Biochemist: The target is mannose-6-phosphate isomerase from Thermoprotei, with this sequence: MKFGNYADVPPQDVSALLPGTSGVTVQWLVSKADGSDKIALRRFVVKPHGVMPYHRHKYVEAVYIIKGTLKVTINGVTKVLKAGDFFYTGPYEPHSIENPSDEESVFICAISYEDDMSLQPVNA

The starting minibinder has 68 residues: SNMTARELYEIFMRLFQHHNETFQAYEKAMREHGDSARSRQLKIQLDDLTKQANYYFDAYRRQRRREQ

Computed backbone of the complex, before any changes:
Amino acid sequence: MKFGNYADVPPQDVSALLPGTSGVTVQWLVSKADGSDKIALRRFVVKPHGVMPYHRHKYVEAVYIIKGTLKVTINGVTKVLKAGDFFYTGPYEPHSIENPSDEESVFICAISYEDDMSLQPVNA
Amino acid sequence: SNMTARELYEIFMRLFQHHNETFQAYEKAMREHGDSARSRQLKIQLDDLTKQANYYFDAYRRQRRREQ
């Protein structure tokens, strides 16, 4: 059981987890450390022009945009999304995220725990 | 030297792979032994790989813009 507020969770630089990333932090709100063996809930902050490079992984993601604008590419299809929009990436679907604006963007991300949590680069 | 965007991206991909392998080893060392000589050594390597990967990805982005 866990209650909390994101303001009490130290942010981590995403570049340590996803090479090539700039201007992005993550907060692990709920994870295996809390006894959640099936899902994690994460909060991402993307600074103006921040980027998460194209990558893929076995675990799935469901994303809800809290604030701002994000340019999202999934399987080569690019959309510009804003607060209230959502997206889903299935197993190994390659994706990238960037903030094209001059304002901070925030999204919530739910992921599955899988037997392989590694990230893979995608051929350009 | 004048590297193409493709060549820069290929270097980035190799660094990305090496970073992921090192990250998995670091996580395993932390789970099994916590802060140790092994985990500290892997952290130094991981930080260096992160810096290199970011350098080549930034170089790739700049070169790609020139080629478009």
């Amino acid at each position: 059981m866990k209650f909390g507020n994101y303001a009490d969770v130290p942010p981590q630089d995403v570049s340590a987890l996803l090479p090539g990333t700039s201007g992005v932090t993550v907060q692990w709100l709920v994870s295996k450390a809390d006894g959640s063996d099936k899902i994690a809930l994460r909060r991402f902050v993307v600074k103006p022009h921040g980027v998460m490079p194209y990558h893929r992984h076995k675990y799935v993601e469901a994303v809800y945009i809290i604030k701002g604008t994000l340019k999202v590419t999934i399987n080569g299809v690019t959309k510009v999304l804003k607060a209230g929009d959502f997206f889903y990436t299935g197993p190994y679907e390659p994706h990238s995220i960037e903030n094209p604006s001059d304002e901070e963007s925030v999204f919530i991300c739910a992921i599955s725990y899988e037997d392989d949590m590694s990230l893979q680069p995608v051929n350009a | 030297s004048n590297m193409t965007a493709r060549e820069l991206y290929e270097i980035f991909m190799r660094l990305f792979q090496h970073h992921n392998e090192t990250f998995q080893a670091y996580e395993k060392a932390m789970r099994e032994h916590g802060d140790s000589a092994r985990s500290r050594q892997l952290k130094i390597q991981l930080d260096d790989l992160t810096k290199q990967a970011n350098y080549y990805f930034d170089a790739y982005r700049r070169q790609r813009r020139r080629e478009q």

Where does it sit?

Structural biologist: Two binder helices lie mainly against target loops, around Pro19, Pro53 and the stretch from Leu119 to Ala124. The structures are predicted, and every verdict on binding is computed from them rather than measured. Each mutant is compared with the best design so far, the reference.

Biochemist: What happens with tyrosine in place of the binder's His19 and leucine in place of its Asn20?

Structural biologist: His19 hydrogen-bonds to the target's Ala16 backbone and touches its Leu17 and Pro19; Asn20 grazes target Leu119. Predicted affinity falls sharply. No reliable pose emerges, and neither mutation can be blamed alone.

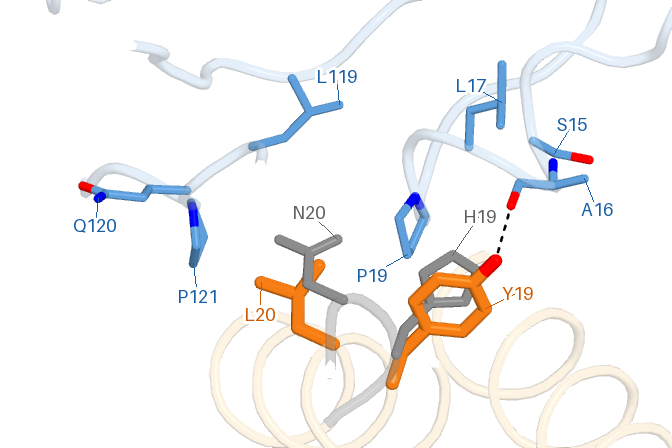
Tyrosine and leucine (orange) in place of His19 and Asn20 (gray), near target Ala16 and Leu119 (blue). Only one of the repeated predictions is pictured each time, with dashes for its possible hydrogen bonds; the text follows the consensus of the predictions, so the two can differ.

Biochemist: And tryptophan in place of His19, with lysine in place of Phe23?

Structural biologist: Both original residues touch target Leu17. The predicted effect is positive, and this becomes the reference. Trp19 rests on target Leu17 and Pro19, while Lys23 makes no lasting contact. Binder Phe57 and Arg61 gain target Val51, and Thr50 leaves target Ser15. The broader ring may cover the nonpolar patch better, though its contribution isn't isolated.

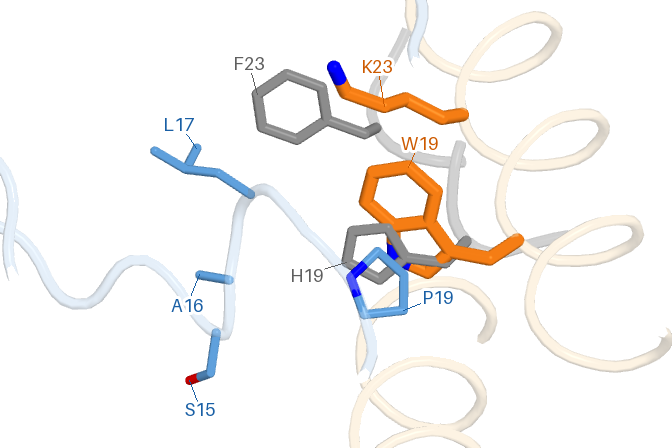
Tryptophan and lysine in place of His19 and Phe23, near target Leu17 and Pro19.

Biochemist: What about alanine in place of Phe12 and phenylalanine in place of Gln17?

Structural biologist: Phe12 covers target Pro19, Gly20 and Pro53; Gln17 meets target Pro121. The predicted effect is strongly negative. Phe17 adds target Asn123, but Ala12 loses contact, the pose shifts and binder Tyr9 disengages. Removing the Phe12 ring probably costs an anchor.

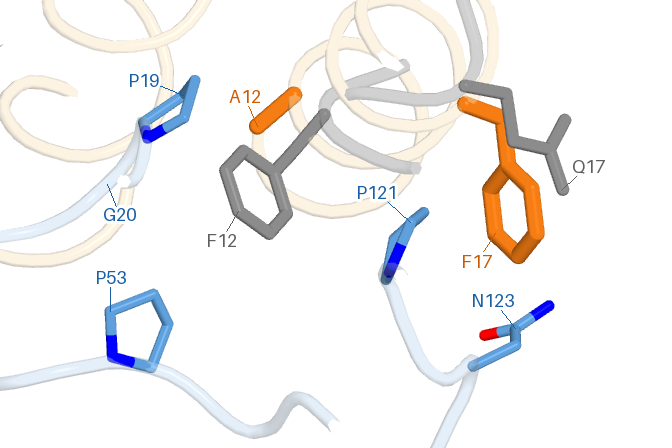
Alanine and phenylalanine in place of Phe12 and Gln17, near target Pro53 and Pro121.

Biochemist: Serine in place of Asn20?

Structural biologist: Asn20 now hydrogen-bonds to the target's Leu119 backbone. Predicted affinity rises, and serine is carried forward. It keeps that bond, while binder Trp19 gains target Leu119 and Gln24 gains target Ser118. A shorter side chain may let the helix settle closer.

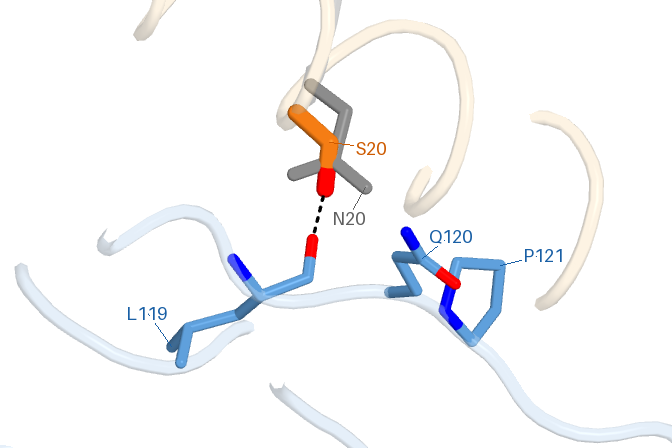
Serine in place of Asn20, near target Leu119.

Biochemist: How does arginine in place of Phe57 fare?

Structural biologist: From the second helix, Phe57 lies against target Gly20, Val51 and Pro53. Predicted affinity falls steeply, with no dependable pose. That nonpolar surface probably cannot compensate for burying a charge.

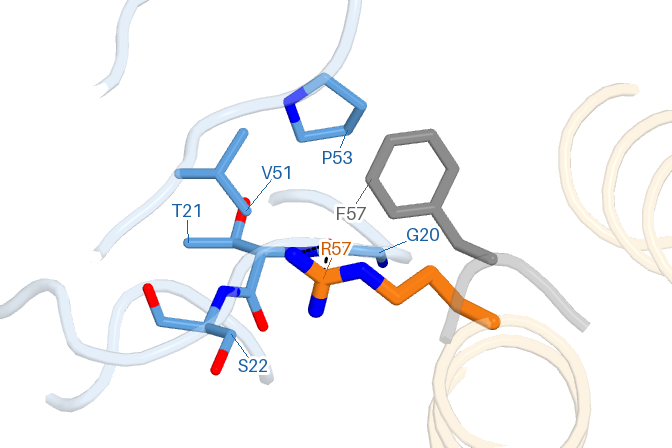
Arginine in place of Phe57, near target Val51 and Pro53.

Biochemist: Aspartate in place of Asn54, with phenylalanine in place of Arg61?

Structural biologist: Asn54 hydrogen-bonds to the target's Gly20 backbone, and Arg61 touches target Val51. The predicted effect is large and negative, leaving the placement uncertain. Aspartate lacks asparagine's hydrogen-bond donor, which might matter, but either mutation could be responsible.

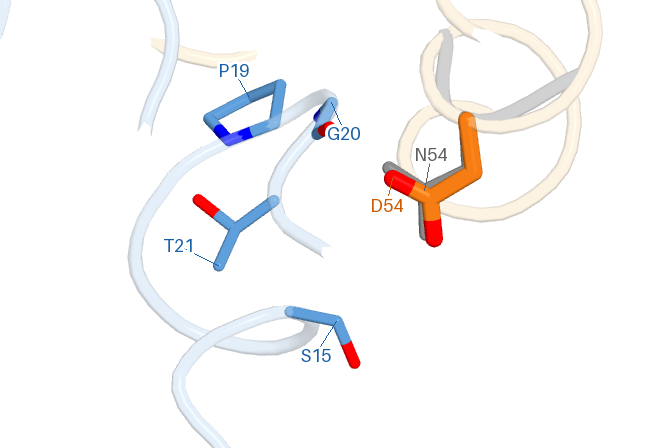
Aspartate in place of Asn54, overlaid on the reference pose near target Gly20.

Biochemist: What does arginine in place of Phe16 do?

Structural biologist: Phe16 nestles among target Leu18, Pro19, His55, Leu119, Gln120 and Pro121. Predicted affinity falls a long way, and no convincing complex forms. A charged group likely suits this largely nonpolar pocket poorly.

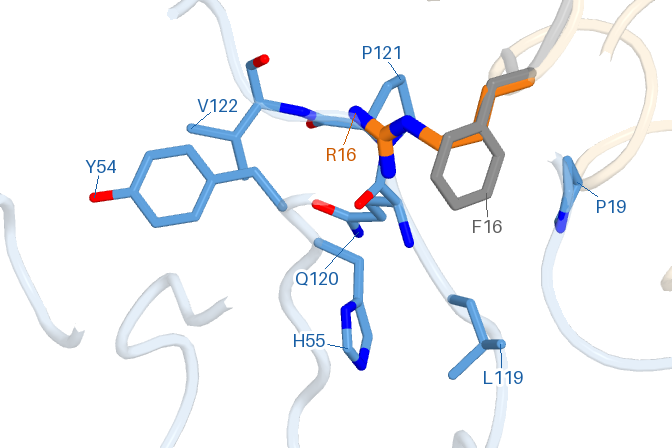
Arginine in place of Phe16, overlaid on the reference pose near target His55 and Pro121.

Biochemist: And tryptophan in place of Phe16, in that same pocket?

Structural biologist: The predicted effect is negative. Tryptophan touches the same residues, but binder Trp19 and Ser20 lose their hold on target Leu119, and Gln17 leaves target Pro121. Despite some gains along the second helix, the extra bulk may lift the first.

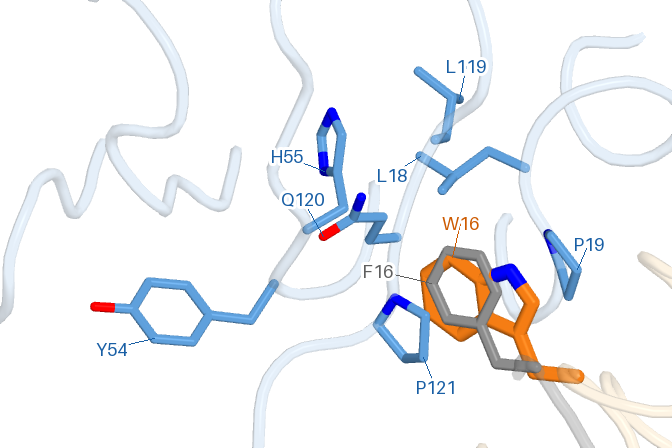
Tryptophan in place of Phe16, near target Pro19, His55 and Leu119.

Biochemist: Alanine in place of Lys43, with lysine in place of Asn54?

Structural biologist: Lys43 has no stable partner on the target; Asn54 bonds to target Gly20. Predicted affinity rises, so both mutations join the reference. Ala43 makes no steady contact either, and Lys54 only skims target Gly20, Thr21 and Ser22. Binder Ala53 gains target Pro19, while Trp19 loses target Leu119. These contacts don't clearly explain the improvement.

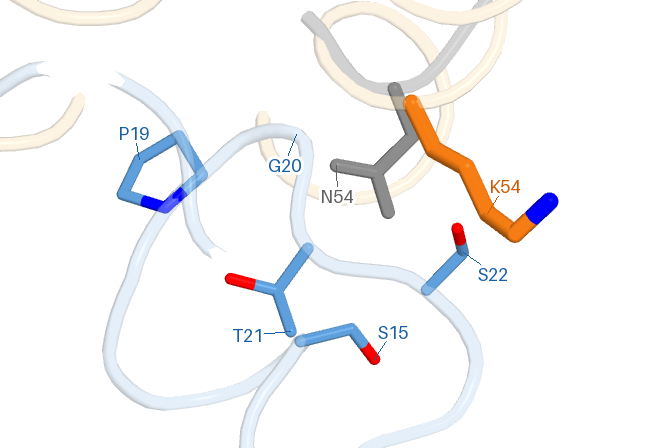
Lysine in place of Asn54, near target Gly20, Thr21 and Ser22.

Biochemist: What of phenylalanine in place of Trp19 and methionine in place of Ser20?

Structural biologist: Trp19 covers target Leu17 and Pro19; Ser20 bonds to target Leu119. Predicted affinity holds about level. Phe19 keeps only target Pro19, while Met20 lies against target Ser118 and Leu119. New packing may offset the losses, and the reference stands.

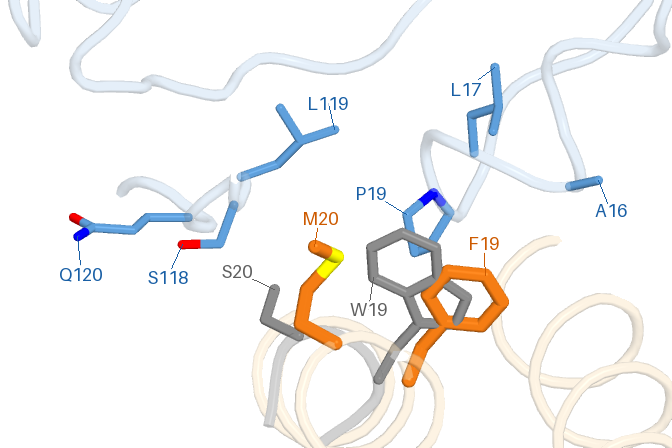
Phenylalanine and methionine in place of Trp19 and Ser20, near target Pro19 and Leu119.

Biochemist: Isoleucine in place of both Phe16 and Trp19?

Structural biologist: Both rings touch target Pro19, with Phe16 filling the pocket. The predicted effect is severely negative, without a trustworthy pose. Short, branched side chains probably cannot reproduce those broad, flat surfaces.

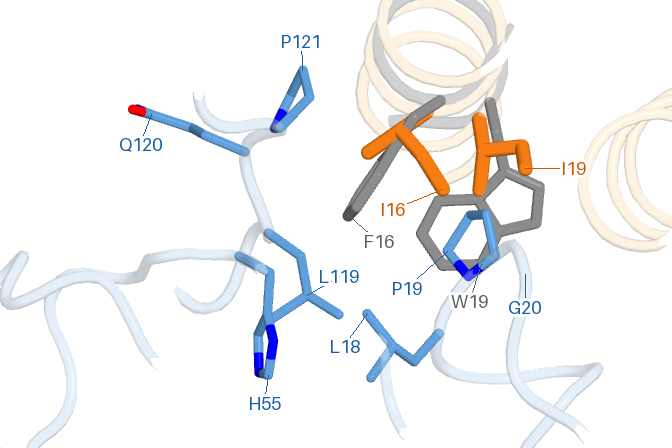
Isoleucine in place of Phe16 and Trp19, overlaid on the reference pose near target Pro19 and His55.

Biochemist: Glutamine in place of Phe57, with glycine in place of Arg61?

Structural biologist: Both touch target Val51, and Arg61 now forms a salt bridge with target Glu98. Predicted affinity falls heavily, and the binder's position is unresolved. Losing the ring and the charge could both hurt, and glycine may loosen the helix.

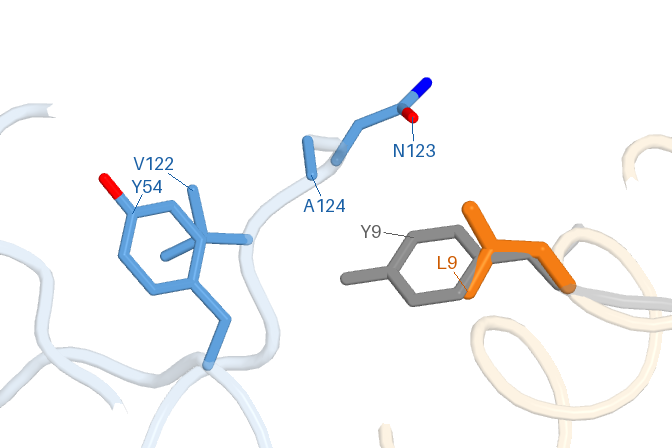
Leucine in place of Tyr9, near target Val122, Asn123 and Ala124.

Biochemist: Leucine in place of Phe16, with tyrosine in place of Trp19?

Structural biologist: These are again the pocket residue and the ring over target Leu17 and Pro19. There is a large fall in predicted affinity, with no credible pose. Nonpolar character alone may be insufficient in the pocket, though tyrosine could share the blame.

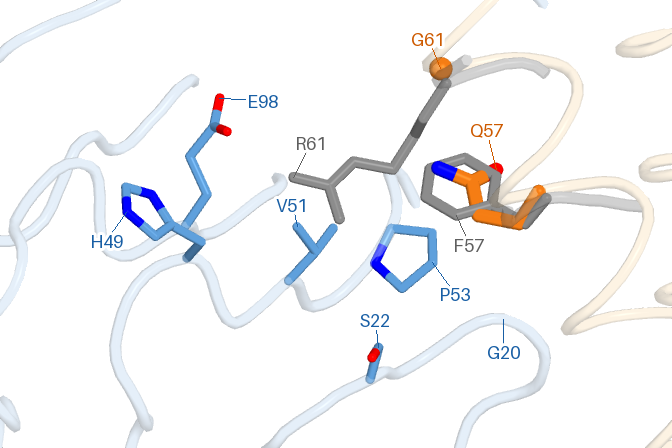
Glutamine and glycine in place of Phe57 and Arg61, near target Val51 and Glu98.



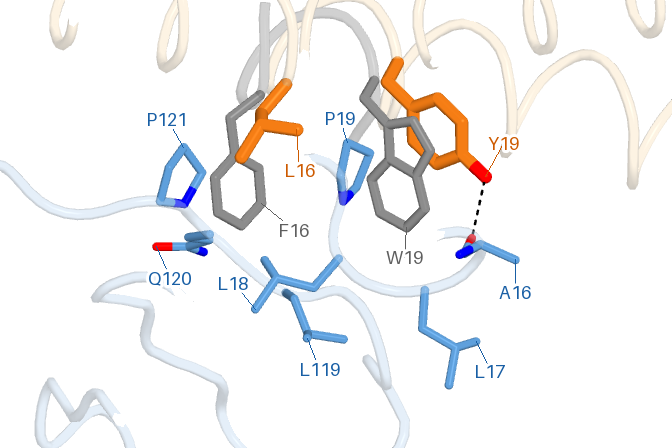
Leucine and tyrosine in place of Phe16 and Trp19, near target Leu17 and Pro19.

Biochemist: And leucine in place of Tyr9, with threonine in place of Lys54, which precedes those two mutants on the same reference?

Structural biologist: Tyr9 hydrogen-bonds to the target's Val122 backbone and touches its Asn123 and Ala124; Lys54 skims the target's Gly20 loop. Predicted affinity falls. Leu9 merely brushes target Asn123 and Thr54 stays marginal, although binder Arg61 gains a bond to the target's His49 backbone. Tyrosine's reach and hydroxyl are probably missed.

Biochemist: What about lysine in place of Gln24?

Structural biologist: Gln24 rests on target Ser118. The predicted effect is neutral, so the reference stays. Lys24 gives up that contact, suggesting it contributes little.

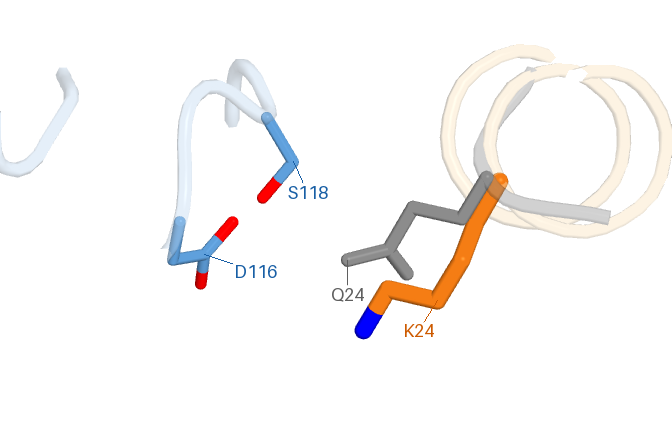
Lysine in place of Gln24, near target Asp116 and Ser118.

Biochemist: Isoleucine in place of Gln24, with glutamate in place of Asp58?

Structural biologist: Gln24 meets target Ser118, and Asp58 grazes target Ser22. Predicted affinity is essentially unchanged, and neither is kept. The replacements make the same contacts, consistent with tolerant edge positions.

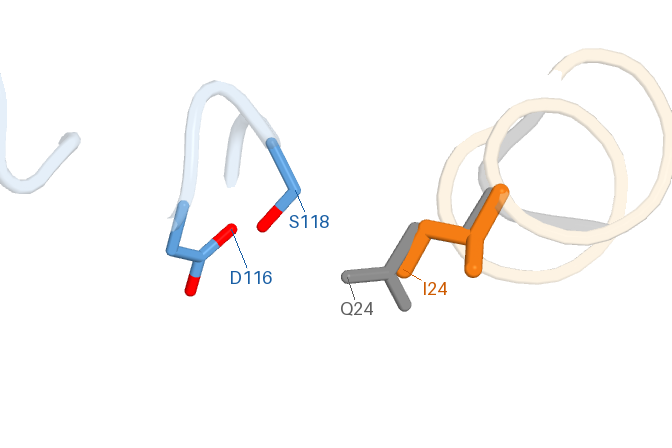
Isoleucine in place of Gln24, near target Asp116 and Ser118.

Biochemist: Glutamine in place of Met13, with leucine in place of Lys54?

Structural biologist: Met13 lies along target Pro121, Val122 and Asn123; Lys54 brushes the target's Gly20 loop. Predicted affinity falls greatly. Gln13 hydrogen-bonds to target Asn123 but loses the other two, while Leu54 remains peripheral. The new bond probably cannot repay the lost packing, though removing lysine may also count.

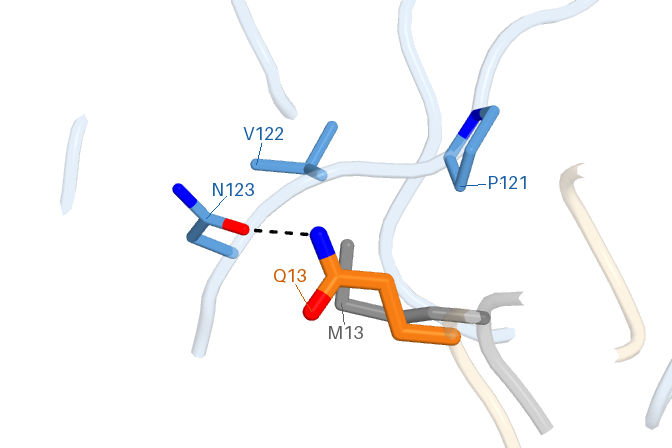
Glutamine in place of Met13, near target Pro121, Val122 and Asn123.

Biochemist: And glutamine in place of Thr50?

Structural biologist: In this reference, Thr50 touches target Ser15. Predicted affinity barely moves, so threonine stays. Gln50 hydrogen-bonds to target Ser15 and reaches target Ala16, perhaps merely replacing bonds to water.

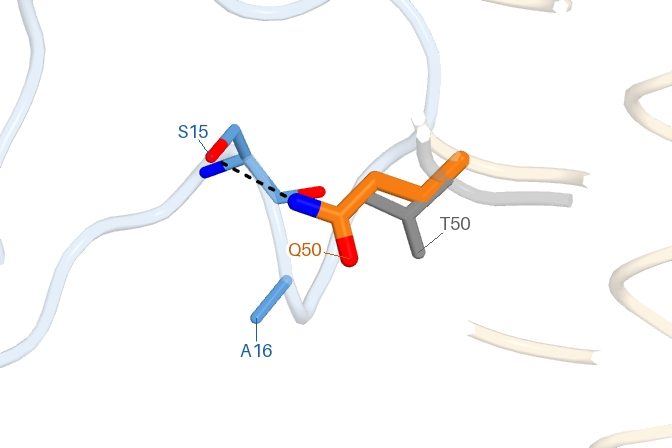
Glutamine in place of Thr50, near target Ser15 and Ala16.

Biochemist: Asparagine in place of Gln17, with tyrosine in place of Thr50?

Structural biologist: Gln17 now only grazes target Pro121, and Thr50 meets target Ser15. The predicted effect is strongly negative. Asn17 settles against target Pro121, Tyr50 hardly reaches target Ser15, and binder Ala53 loses target Pro19. Bulky tyrosine may displace the second helix, or asparagine may weaken the first.

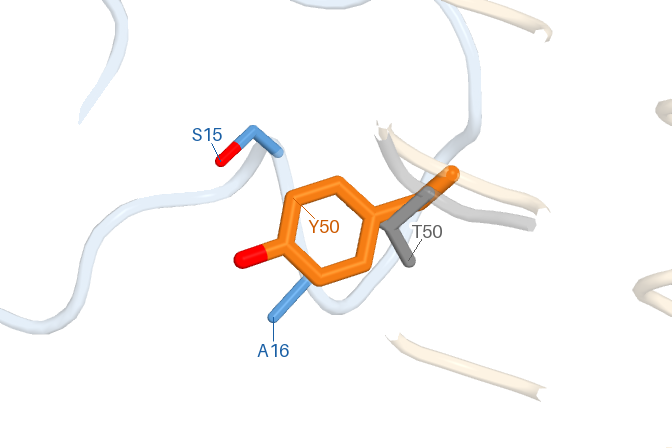
Tyrosine in place of Thr50, near target Ser15 and Ala16.

Biochemist: Which design comes out best?

Structural biologist: The one carrying Trp19, Ser20, Lys23, Ala43 and Lys54. Its interface is confidently modelled, and its predicted affinity is far above the starting design's: SNMTARELYEIFMRLFQHWSETKQAYEKAMREHGDSARSRQLAIQLDDLTKQAKYYFDAYRRQRRREQ

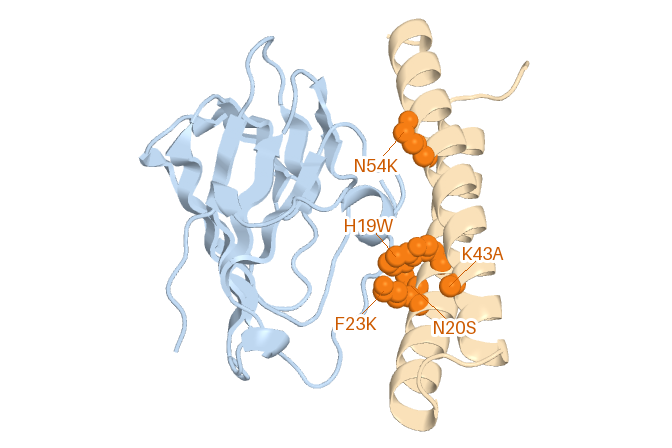
The final complex, with the target pale blue, the binder pale orange and the mutated side chains as orange spheres.

Biochemist: So what does this target want from a binder?

Structural biologist: The predictions favor aromatic and nonpolar side chains over its loop prolines. Single mutations support phenylalanine at binder positions 16 and 57: arginine is disfavored at both, and even tryptophan loses ground at 16. Paired mutations suggest keeping Tyr9, Phe12 and Met13, with tryptophan or perhaps phenylalanine at 19.

Around that core, they favor a small hydrogen-bonding serine at 20 and, less certainly, Lys54 and Arg61, the latter paired with target Glu98. Binder position 24 is tolerant, and 50 accepts glutamine, though tyrosine there is suspect. They argue against burying charge, shrinking the core rings to aliphatic side chains, or trading nonpolar packing for a single hydrogen bond.